Biochemist: The target is a thioredoxin from Bacteroidota, one of the small redox proteins that reduce disulfides through a Cys-Gly-Pro-Cys motif.
Target sequence: MNSFETHIKGDKPVIVDFFAEWCGPCKMMPPILKEVKDKVGEKATVLKMDIDKNPAYARRYGVQSVPTLMIFRNGQVVWRTSGVTPAREIIRQLDQL
The binder is a minibinder of 85 residues.
Starting binder sequence: MVTIEDLERALRKAQKYLARGDKPKARYYAERARRLLRQFVRQNGGFDPNDGPSGDVRRIWFALLFILADLDDDDDDDVDFEIID

Predicted starting complex, target first:
């Protein structure tokens, strides 16, 4: 079991940003994700995954646009959205878990 | 100048060799198609979901990714991701 799967199978929520380097709107996500991490601290793990480097994972989770954000908990996707998503919405979804 | 028709032709060629079971040629044409796709995006000033042709680019890109995912069954278990601290 690789380290990515170790993270998403835990009981702590994991936010994953699926991106590609050719994707202009994806570049707006890093500062948003940093804001989320600064506000939630150890309550959630925040990861980024380049789908061009991980095509099997893009296929496995049905990523059909970028950016795509998913929240994992206990190995399951508990929320997903496509497009640039503001920090306040991500935090709101985390609070509703 | 790379056009959407050039990208679709390259995608069809990759799909052709995948269907024939010729994995080396399928990979070659899929990766060639991805290089053409990146050139197309650069020529058009980037990729924006609100652009008229962005739907075709996204469709072609993900079709190529999924071909490459099928071809990479023997890849290392190294998963490349970044943790935001």
């Amino acid at each position: 079991m690789n380290s990515f799967e170790t993270h998403i199978k835990g009981d702590k929520p994991v936010i994953v940003d699926f991106f590609a380097e050719w994707c202009g709107p994806c570049k707006m996500m890093p500062p948003i994700l940093k804001e989320v991490k600064d506000k939630v601290g150890e309550k959630a793990t925040v990861l980024k995954m380049d789908i061009d480097k991980n095509p099997a994972y893009a296929r496995r989770y049905g990523v059909q646009s970028v950016p795509t954000l998913m929240i994992f908990r206990n190995g399951q996707v508990v929320w997903r959205t496509s497009g640039v998503t503001p920090a306040r919405e991500i935090i709101r979804q985390l609070d509703q878990l | 100048m790379v056009t959407i028709e050039d990208l679709e032709r390259a995608l069809r060629k990759a799909q052709k060799y995948l269907a024939r079971g010729d994995k080396p040629k399928a990979r070659y044409y899929a990766e060639r198609a991805r290089r053409l796709l990146r050139q197309f995006v650069r020529q058009n000033g980037g990729f924006d979901p609100n652009d008229g042709p962005s739907g075709d680019v996204r469709r072609i890109w993900f079709a190529l990714l999924f071909i490459l995912a099928d071809l990479d069954d023997d890849d290392d278990d190294d998963v490349d991701f970044e943790i935001i601290d």
What does the site look like?

Structural biologist: It surrounds the target's active-site loop, with Trp22, Cys23, Gly24 and Pro25. Next to that lie an exposed strand (Val46 to Met49), the acidic Asp52, a short helix from Pro55 to Arg60, the loop from Gly62 to Val66, and the N-terminal stretch around Asn2 and Phe4. The binder covers it with two helices, the loops beside them and a C-terminal strand that pairs with the target's Val46 and Lys48. Both the structures and the binding outcomes we discuss are computed estimates; none has been measured.

Biochemist: Start at the binder's C-terminus. Say what aspartate 85 to proline does to the interaction with the target.

Structural biologist: Asp85 is the terminal residue, and its backbone hydrogen-bonds to the target's Lys34. Nothing notable is predicted; the interaction holds, and the incumbent stays. Pro85 keeps that backbone bond. The side chain probably matters little here because the contact never depended on it.

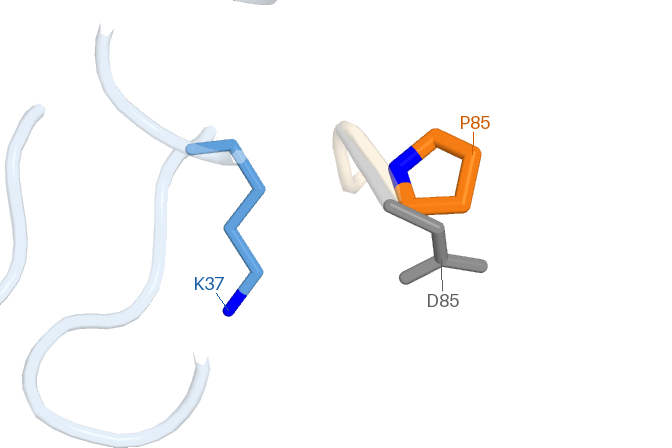
Aspartate 85 to proline, old side chain gray and new one orange, near the target's Lys37 in blue. In every panel, a dashed line is a polar contact in that particular model; a bond that most other predictions lack is treated as absent in the text.

Biochemist: Does aspartate 76 to leucine favour binding or disfavour it?

Structural biologist: Asp76 lies in the loop after the binder's third helix and has no steady contact with the target. The swap is predicted to favour binding, so Leu76 joins the incumbent. Leu76 now packs against the target's Ala56, Tyr57 and Arg60, and its backbone hydrogen-bonds to Asn2. The likely reason is that a greasy side chain can use this largely nonpolar patch where a charged one did not. The binder's Asp80 loses its salt bridge with the target's Lys53, evidently a bearable cost.

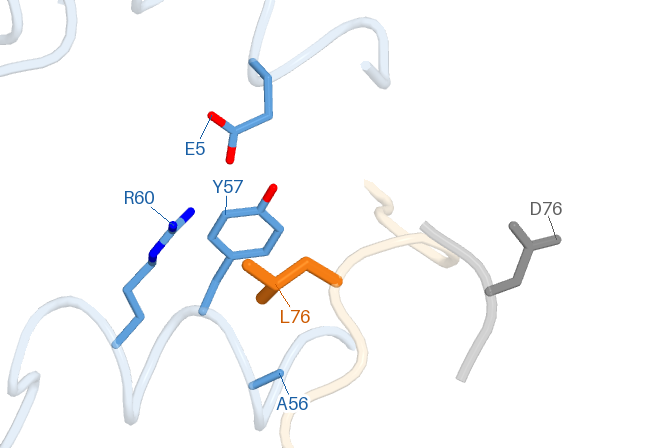
Aspartate 76 to leucine, with the old binder laid onto the new pose, near the target's Glu5, Ala56, Tyr57 and Arg60.

Biochemist: Would proline 49 to alanine leave the binder binding the target any differently from the incumbent?

Structural biologist: Pro49 sits in the loop between the binder's second and third helices, against the target's Cys23 and Val66. The prediction is no, essentially no differently, and Pro49 stays. Ala49 makes no steady contact, and neighbouring Asp48 comes away from the target's Pro25. Proline's contacts here seem to contribute little.

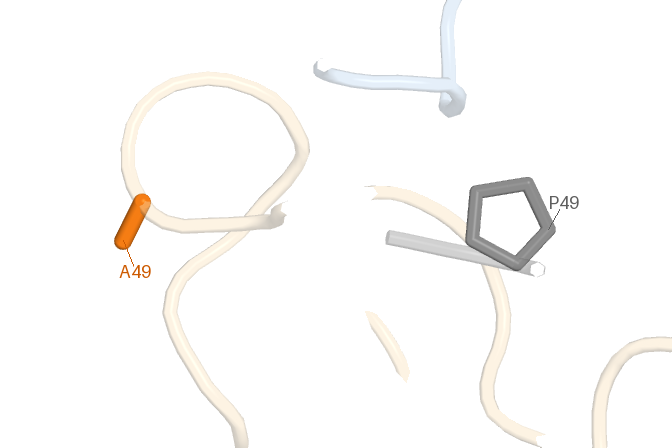
Proline 49 to alanine, with the old binder laid onto the new pose and no target residue close enough to be drawn.

Biochemist: Now a double swap on the third helix: phenylalanine 66 to tyrosine with aspartate 70 to glutamate. Is that variant a weaker or stronger partner for the target?

Structural biologist: Phe66 packs on the target's Ala58 and Arg59, while Asp70 only grazes Arg59. Stronger, the model suggests, and both swaps are carried forward. Tyr66 keeps the packing and adds a side-chain hydrogen bond to the backbone of Val63. Glu70 still only grazes Arg59. The added hydroxyl is a plausible source of the gain, but the swaps came together, so the credit can't be assigned.

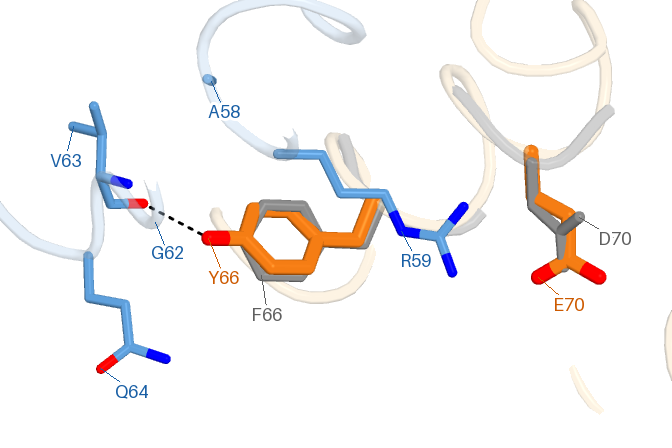
Phenylalanine 66 to tyrosine and aspartate 70 to glutamate, near the target's Ala58, Arg59, Gly62, Val63 and Gln64.

Biochemist: Take arginine 38 to lysine with aspartate 78 to arginine. Is binding to the target diminished in that variant?

Structural biologist: In the incumbent, Arg38 on the second helix brushes the target's Trp22, and Asp78 in the C-terminal loop brushes Lys53 and Asn54. No, binding is predicted to be undiminished, and the incumbent is unchanged. Lys38 reaches nothing steadily and Arg78 stays near Asn54 only. The binder's Arg34 also loses a hydrogen bond to the backbone of Asp52. With such light contacts to begin with, there was probably little to lose.

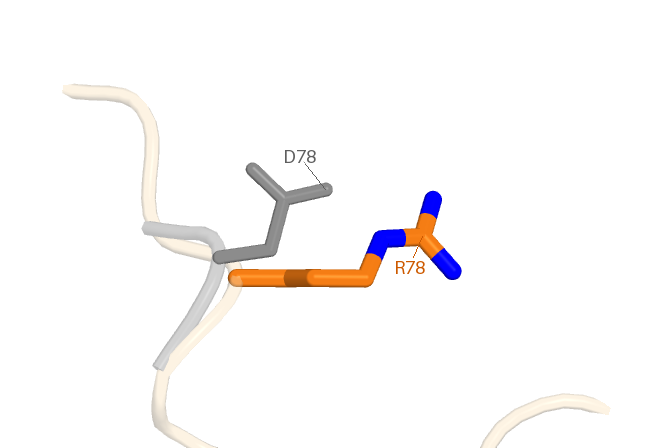
Aspartate 78 to arginine, with no target residue close enough to be drawn.

Biochemist: Say what arginine 42 to glutamine with aspartate 85 to serine does to the interaction.

Structural biologist: Arg42, on the second helix, has no steady contact, and Asp85 still has its backbone bond to the target's Lys34. By prediction the interaction is neither tighter nor looser, and neither swap is kept. Gln42 also touches nothing, and Ser85 keeps the backbone bond, as Pro85 did. That again suggests the side chain at 85 is of little consequence.

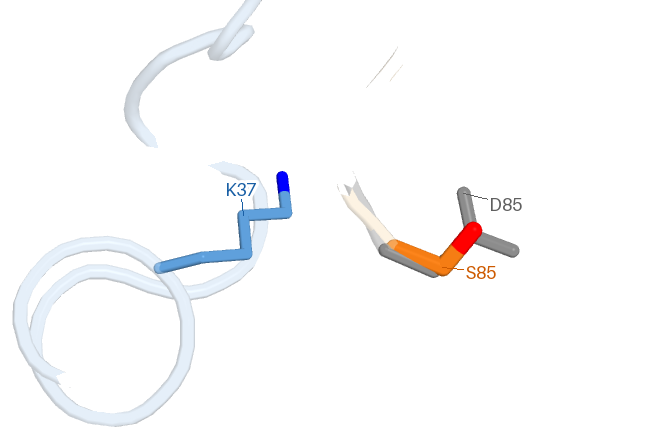
Aspartate 85 to serine, near the target's Lys37.

Biochemist: Does tyrosine 66 to arginine, paired with valine 79 to proline, favour binding or disfavour it?

Structural biologist: Tyr66 packs on the target's Ala58 and Arg59 and bonds to the backbone of Val63. Val79, in the C-terminal loop, packs on Asn2, Phe4 and Tyr57. The pair is predicted to disfavour binding, so the incumbent keeps both residues. Pro79 holds all of valine's contacts, whereas Arg66 has none that are steady. A positive charge facing the target's Arg59 is a likely problem, though the pairing leaves some doubt.

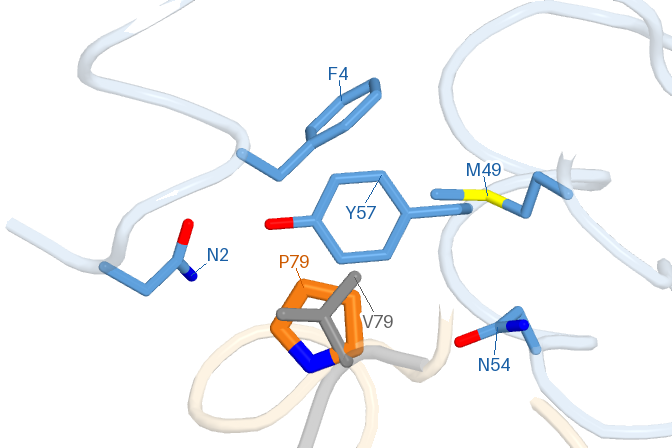
Valine 79 to proline, near the target's Asn2, Phe4, Met49, Asn54 and Tyr57.

Biochemist: Next, phenylalanine 47 to leucine with alanine 69 to glycine. Would that leave the binder binding the target any differently?

Structural biologist: Phe47, in the loop after the second helix, skims the target's active-site loop from Trp22 to Pro25. Ala69, on the third helix, packs on Pro55 and Arg59. Yes, more strongly, according to the prediction, and the incumbent takes both swaps. Leu47 and Gly69 themselves touch the target less. Nearby, though, the binder's Pro49 and Val57 now pack on Trp22, and Asp48 bonds to the backbone of Gly24. The smaller side chains may let the binder settle closer, but nothing separates the two swaps.

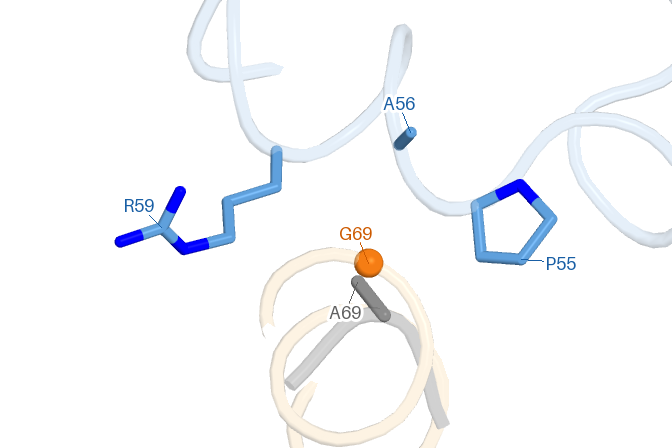
Alanine 69 to glycine, near the target's Pro55, Ala56 and Arg59.

Biochemist: Is the aspartate 77 to glutamate variant a weaker or stronger partner?

Structural biologist: Asp77 is in the acidic C-terminal loop, without a steady contact. Apparently neither, on the computed estimate, so Asp77 remains. Glu77 makes no steady contact either, and the charge is the same, so there is little reason to expect a change.

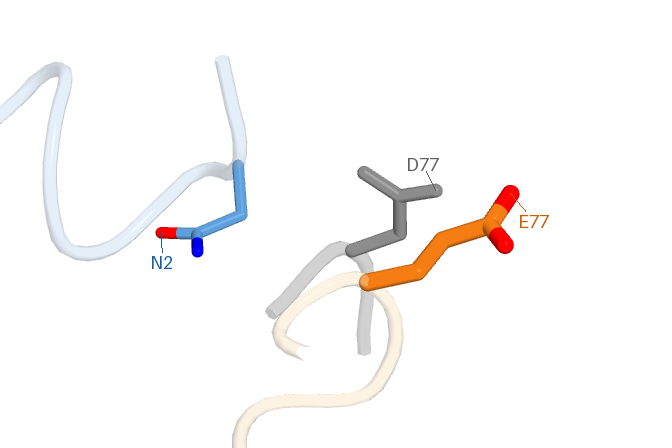
Aspartate 77 to glutamate, near the target's Asn2.

Biochemist: Is binding diminished by leucine 65 to phenylalanine?

Structural biologist: Leu65 faces the target from the third helix, packed on Ile51 and Pro55. Yes, binding is predicted to be greatly diminished, and Leu65 stays. Phe65 still packs on Ile51 but trades Pro55 for Asp52. Arg34 loses its salt bridge with Asp52, and the contacts of Asp48 with Gly24 and Val57 with Trp22 go too. The larger ring probably doesn't fit without shifting its surroundings.

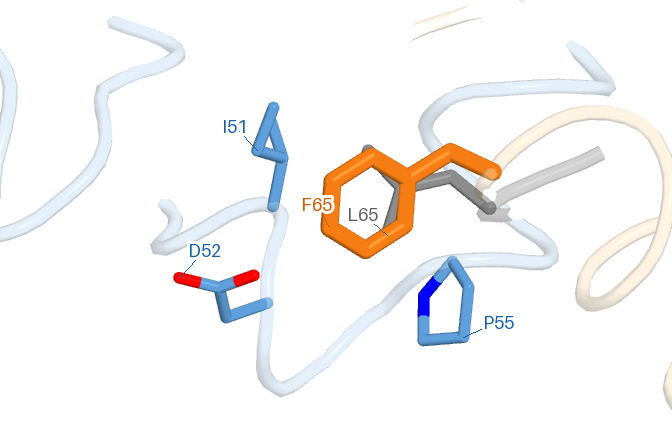
Leucine 65 to phenylalanine, near the target's Ile51, Asp52 and Pro55.

Biochemist: Say what tyrosine 66 to leucine with glycine 69 to serine does to the interaction.

Structural biologist: Tyr66 packs on the target's Ala58, Arg59 and Gly62 and bonds to the backbone of Val63; Gly69 lightly touches Pro55, Ala56 and Arg59. The variant is predicted to loosen the interaction severely, and the incumbent stands. Leu66 packs only on Arg59 and can't replace the hydroxyl's hydrogen bond. Ser69 actually packs more firmly, on Pro55 and Arg59. The loss at 66 is the likelier culprit, but the swaps aren't separated.

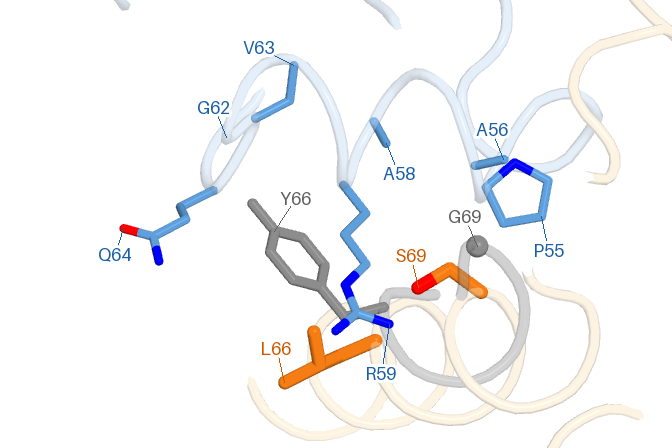
Tyrosine 66 to leucine and glycine 69 to serine, near the target's Pro55, Ala56, Ala58, Arg59, Gly62, Val63 and Gln64.

Biochemist: Does glycine 46 to aspartate with tryptophan 61 to methionine favour binding or disfavour it?

Structural biologist: Gly46, in the loop after the second helix, touches nothing steadily. Trp61, on the third helix, packs on the target's Ala20, Trp22, Ile51, Asp52 and Val66, and hydrogen-bonds to Asp52. The pair is predicted to disfavour binding strongly, and neither is adopted. Asp46 gains a salt bridge with the target's Lys27, but Met61 keeps only Trp22 and Ile51. Methionine has neither the broad ring nor the hydrogen bond, which probably outweighs the new charge pair.

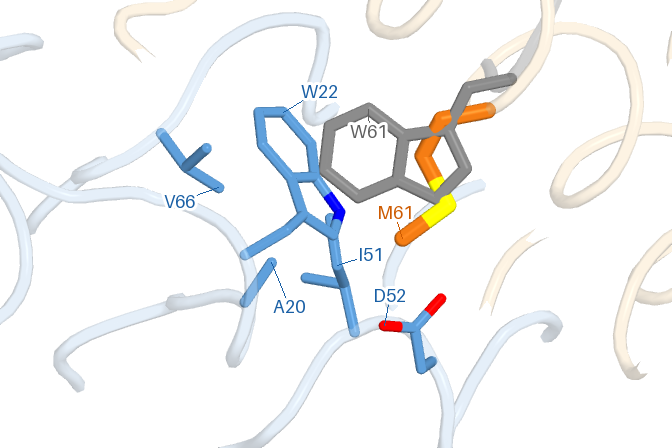
Tryptophan 61 to methionine, near the target's Ala20, Trp22, Ile51, Asp52 and Val66.

Biochemist: Would aspartate 80 to serine with isoleucine 84 to valine leave the binding any different?

Structural biologist: Asp80 forms a salt bridge with the target's Lys53 and a backbone bond to Asn54. Ile84, on the C-terminal strand, pairs with Val46 through its backbone and packs on Val46 and Lys48. No, essentially no differently, by prediction, and the incumbent is kept. Ser80 loses Lys53 but keeps the backbone bond, while Val84 preserves the strand pairing and also reaches Leu33. Valine is similarly greasy, so it probably serves as well.

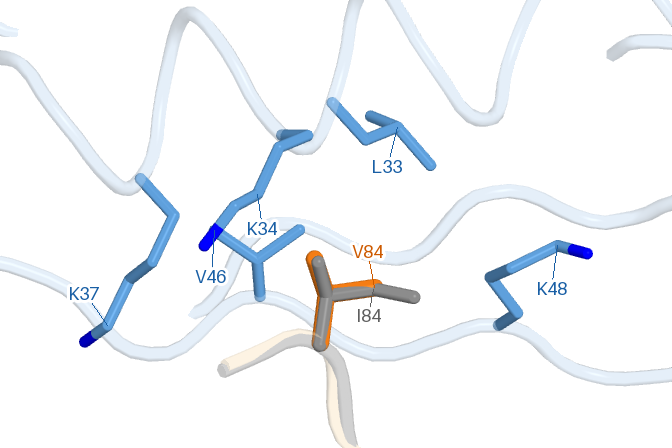
Isoleucine 84 to valine, near the target's Leu33, Lys34, Lys37, Val46 and Lys48.

Biochemist: Proline 49 to alanine returns, now with phenylalanine 81 to valine. Weaker or stronger partner?

Structural biologist: Pro49 now packs on the target's Trp22 and Cys23. Phe81, beside the C-terminal strand, packs on Ser3, Phe4, His7 and Leu47. Much weaker, the prediction says, and both original residues stay. Ala49 again has no steady contact, and Val81 keeps only Phe4 and Leu47. Since alanine 49 alone made no real difference in an earlier incumbent, the shorter side chain at 81 is the main suspect, not a proven cause.

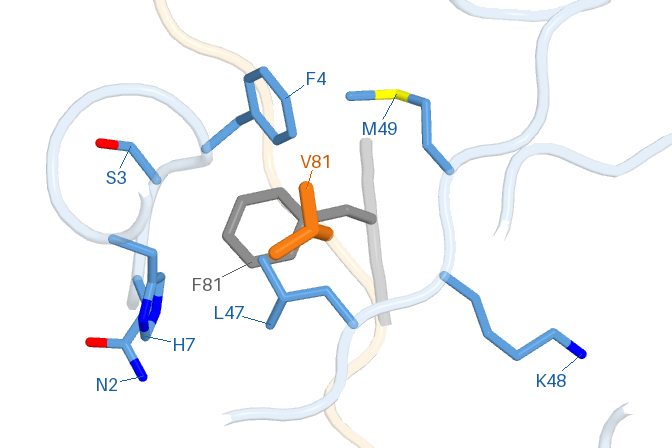
Phenylalanine 81 to valine, near the target's Asn2, Ser3, Phe4, His7, Leu47, Lys48 and Met49.

Biochemist: Is binding diminished with tryptophan 61 to isoleucine and glycine 69 to tyrosine?

Structural biologist: Trp61 has the broad contacts already described, and Gly69 its light touch on the target's helix. Yes, greatly diminished, as predicted, and the incumbent holds. The model can't place this variant reliably, so there are no new contacts to interpret. Losing the tryptophan's ring and adding bulk at 69 could each contribute.

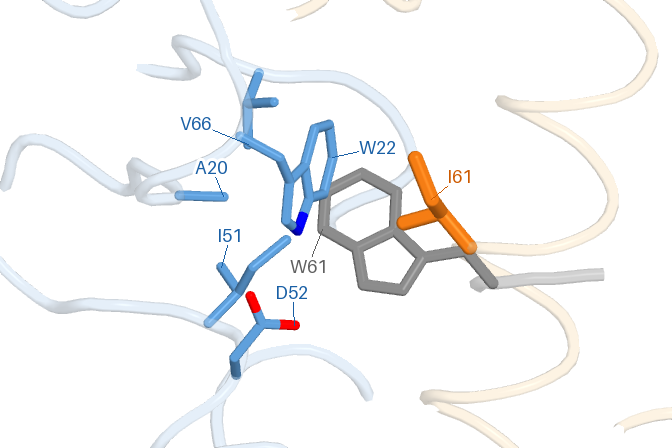
Tryptophan 61 to isoleucine, near the target's Ala20, Trp22, Ile51, Asp52 and Val66.

Biochemist: And leucine 65 to serine with glycine 69 to phenylalanine: what does that do to the interaction?

Structural biologist: Leu65 packs on the target's Ile51 and Pro55, and Gly69 sits close to the helix that begins at Pro55. The predicted effect is a drastic loosening, so neither swap is retained. Again the binder's placement is too uncertain to read contacts from. Serine is small and polar where leucine was greasy, and phenylalanine is bulky where there was no side chain; either could hurt.

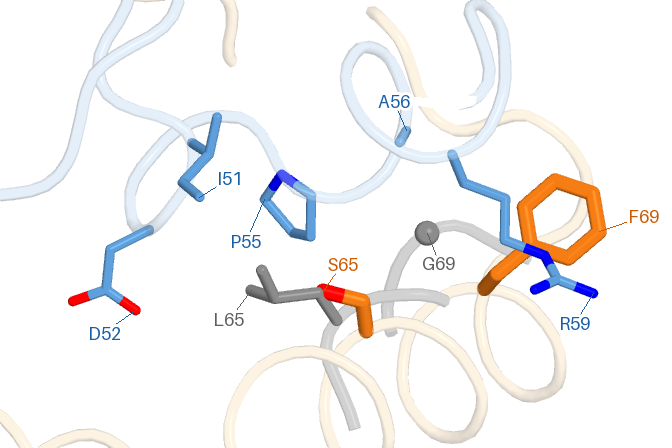
Leucine 65 to serine and glycine 69 to phenylalanine, near the target's Ile51, Asp52, Pro55, Ala56 and Arg59.

Biochemist: Which design stands as the overall best?

Structural biologist: The incumbent with Leu47, Tyr66, Gly69, Glu70 and Leu76. It is predicted to bind far more strongly than the starting design, through a confidently modelled interface.
Final binder sequence: MVTIEDLERALRKAQKYLARGDKPKARYYAERARRLLRQFVRQNGGLDPNDGPSGDVRRIWFALLYILGELDDDDLDDVDFEIID

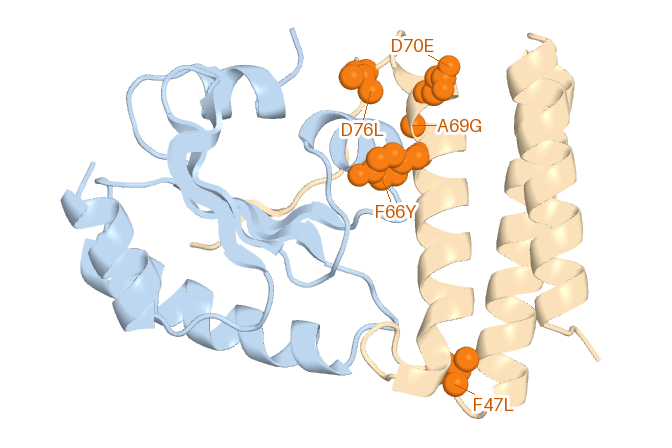
The whole final complex, target pale blue and binder pale orange, with the side chains that differ from the start as orange spheres.

Biochemist: So what does this target want from a binder?

Structural biologist: The predictions favor a third helix with Trp61 over the target's Trp22, Ile51 and Asp52, and a leucine at 65 against Ile51 and Pro55. Phenylalanine alone at 65 is predicted to be costly. Position 66 seems to want tyrosine, which combines packing near Arg59 with a hydrogen bond to Val63's backbone; arginine and leucine both fared worse there, though always with a partner swap. Position 69 seems to want very little side chain, with the same caveat.

Beyond the helix, a greasy residue at 76 suits Ala56 and Tyr57, and this is the clearest gain because that swap was made alone. A large aromatic at 81 probably suits Phe4, His7 and Leu47. The strand at 82 to 84 pairs through its backbone with Val46 and Lys48, and valine appears as good as isoleucine at 84.

The side chains at 77 and 85 look free to vary, and the salt bridge from 80 to Lys53 looks dispensable. What to avoid is trimming or replacing Trp61, changing the size or greasiness of Leu65, putting positive charge at 66 beside Arg59, and adding bulk at 69.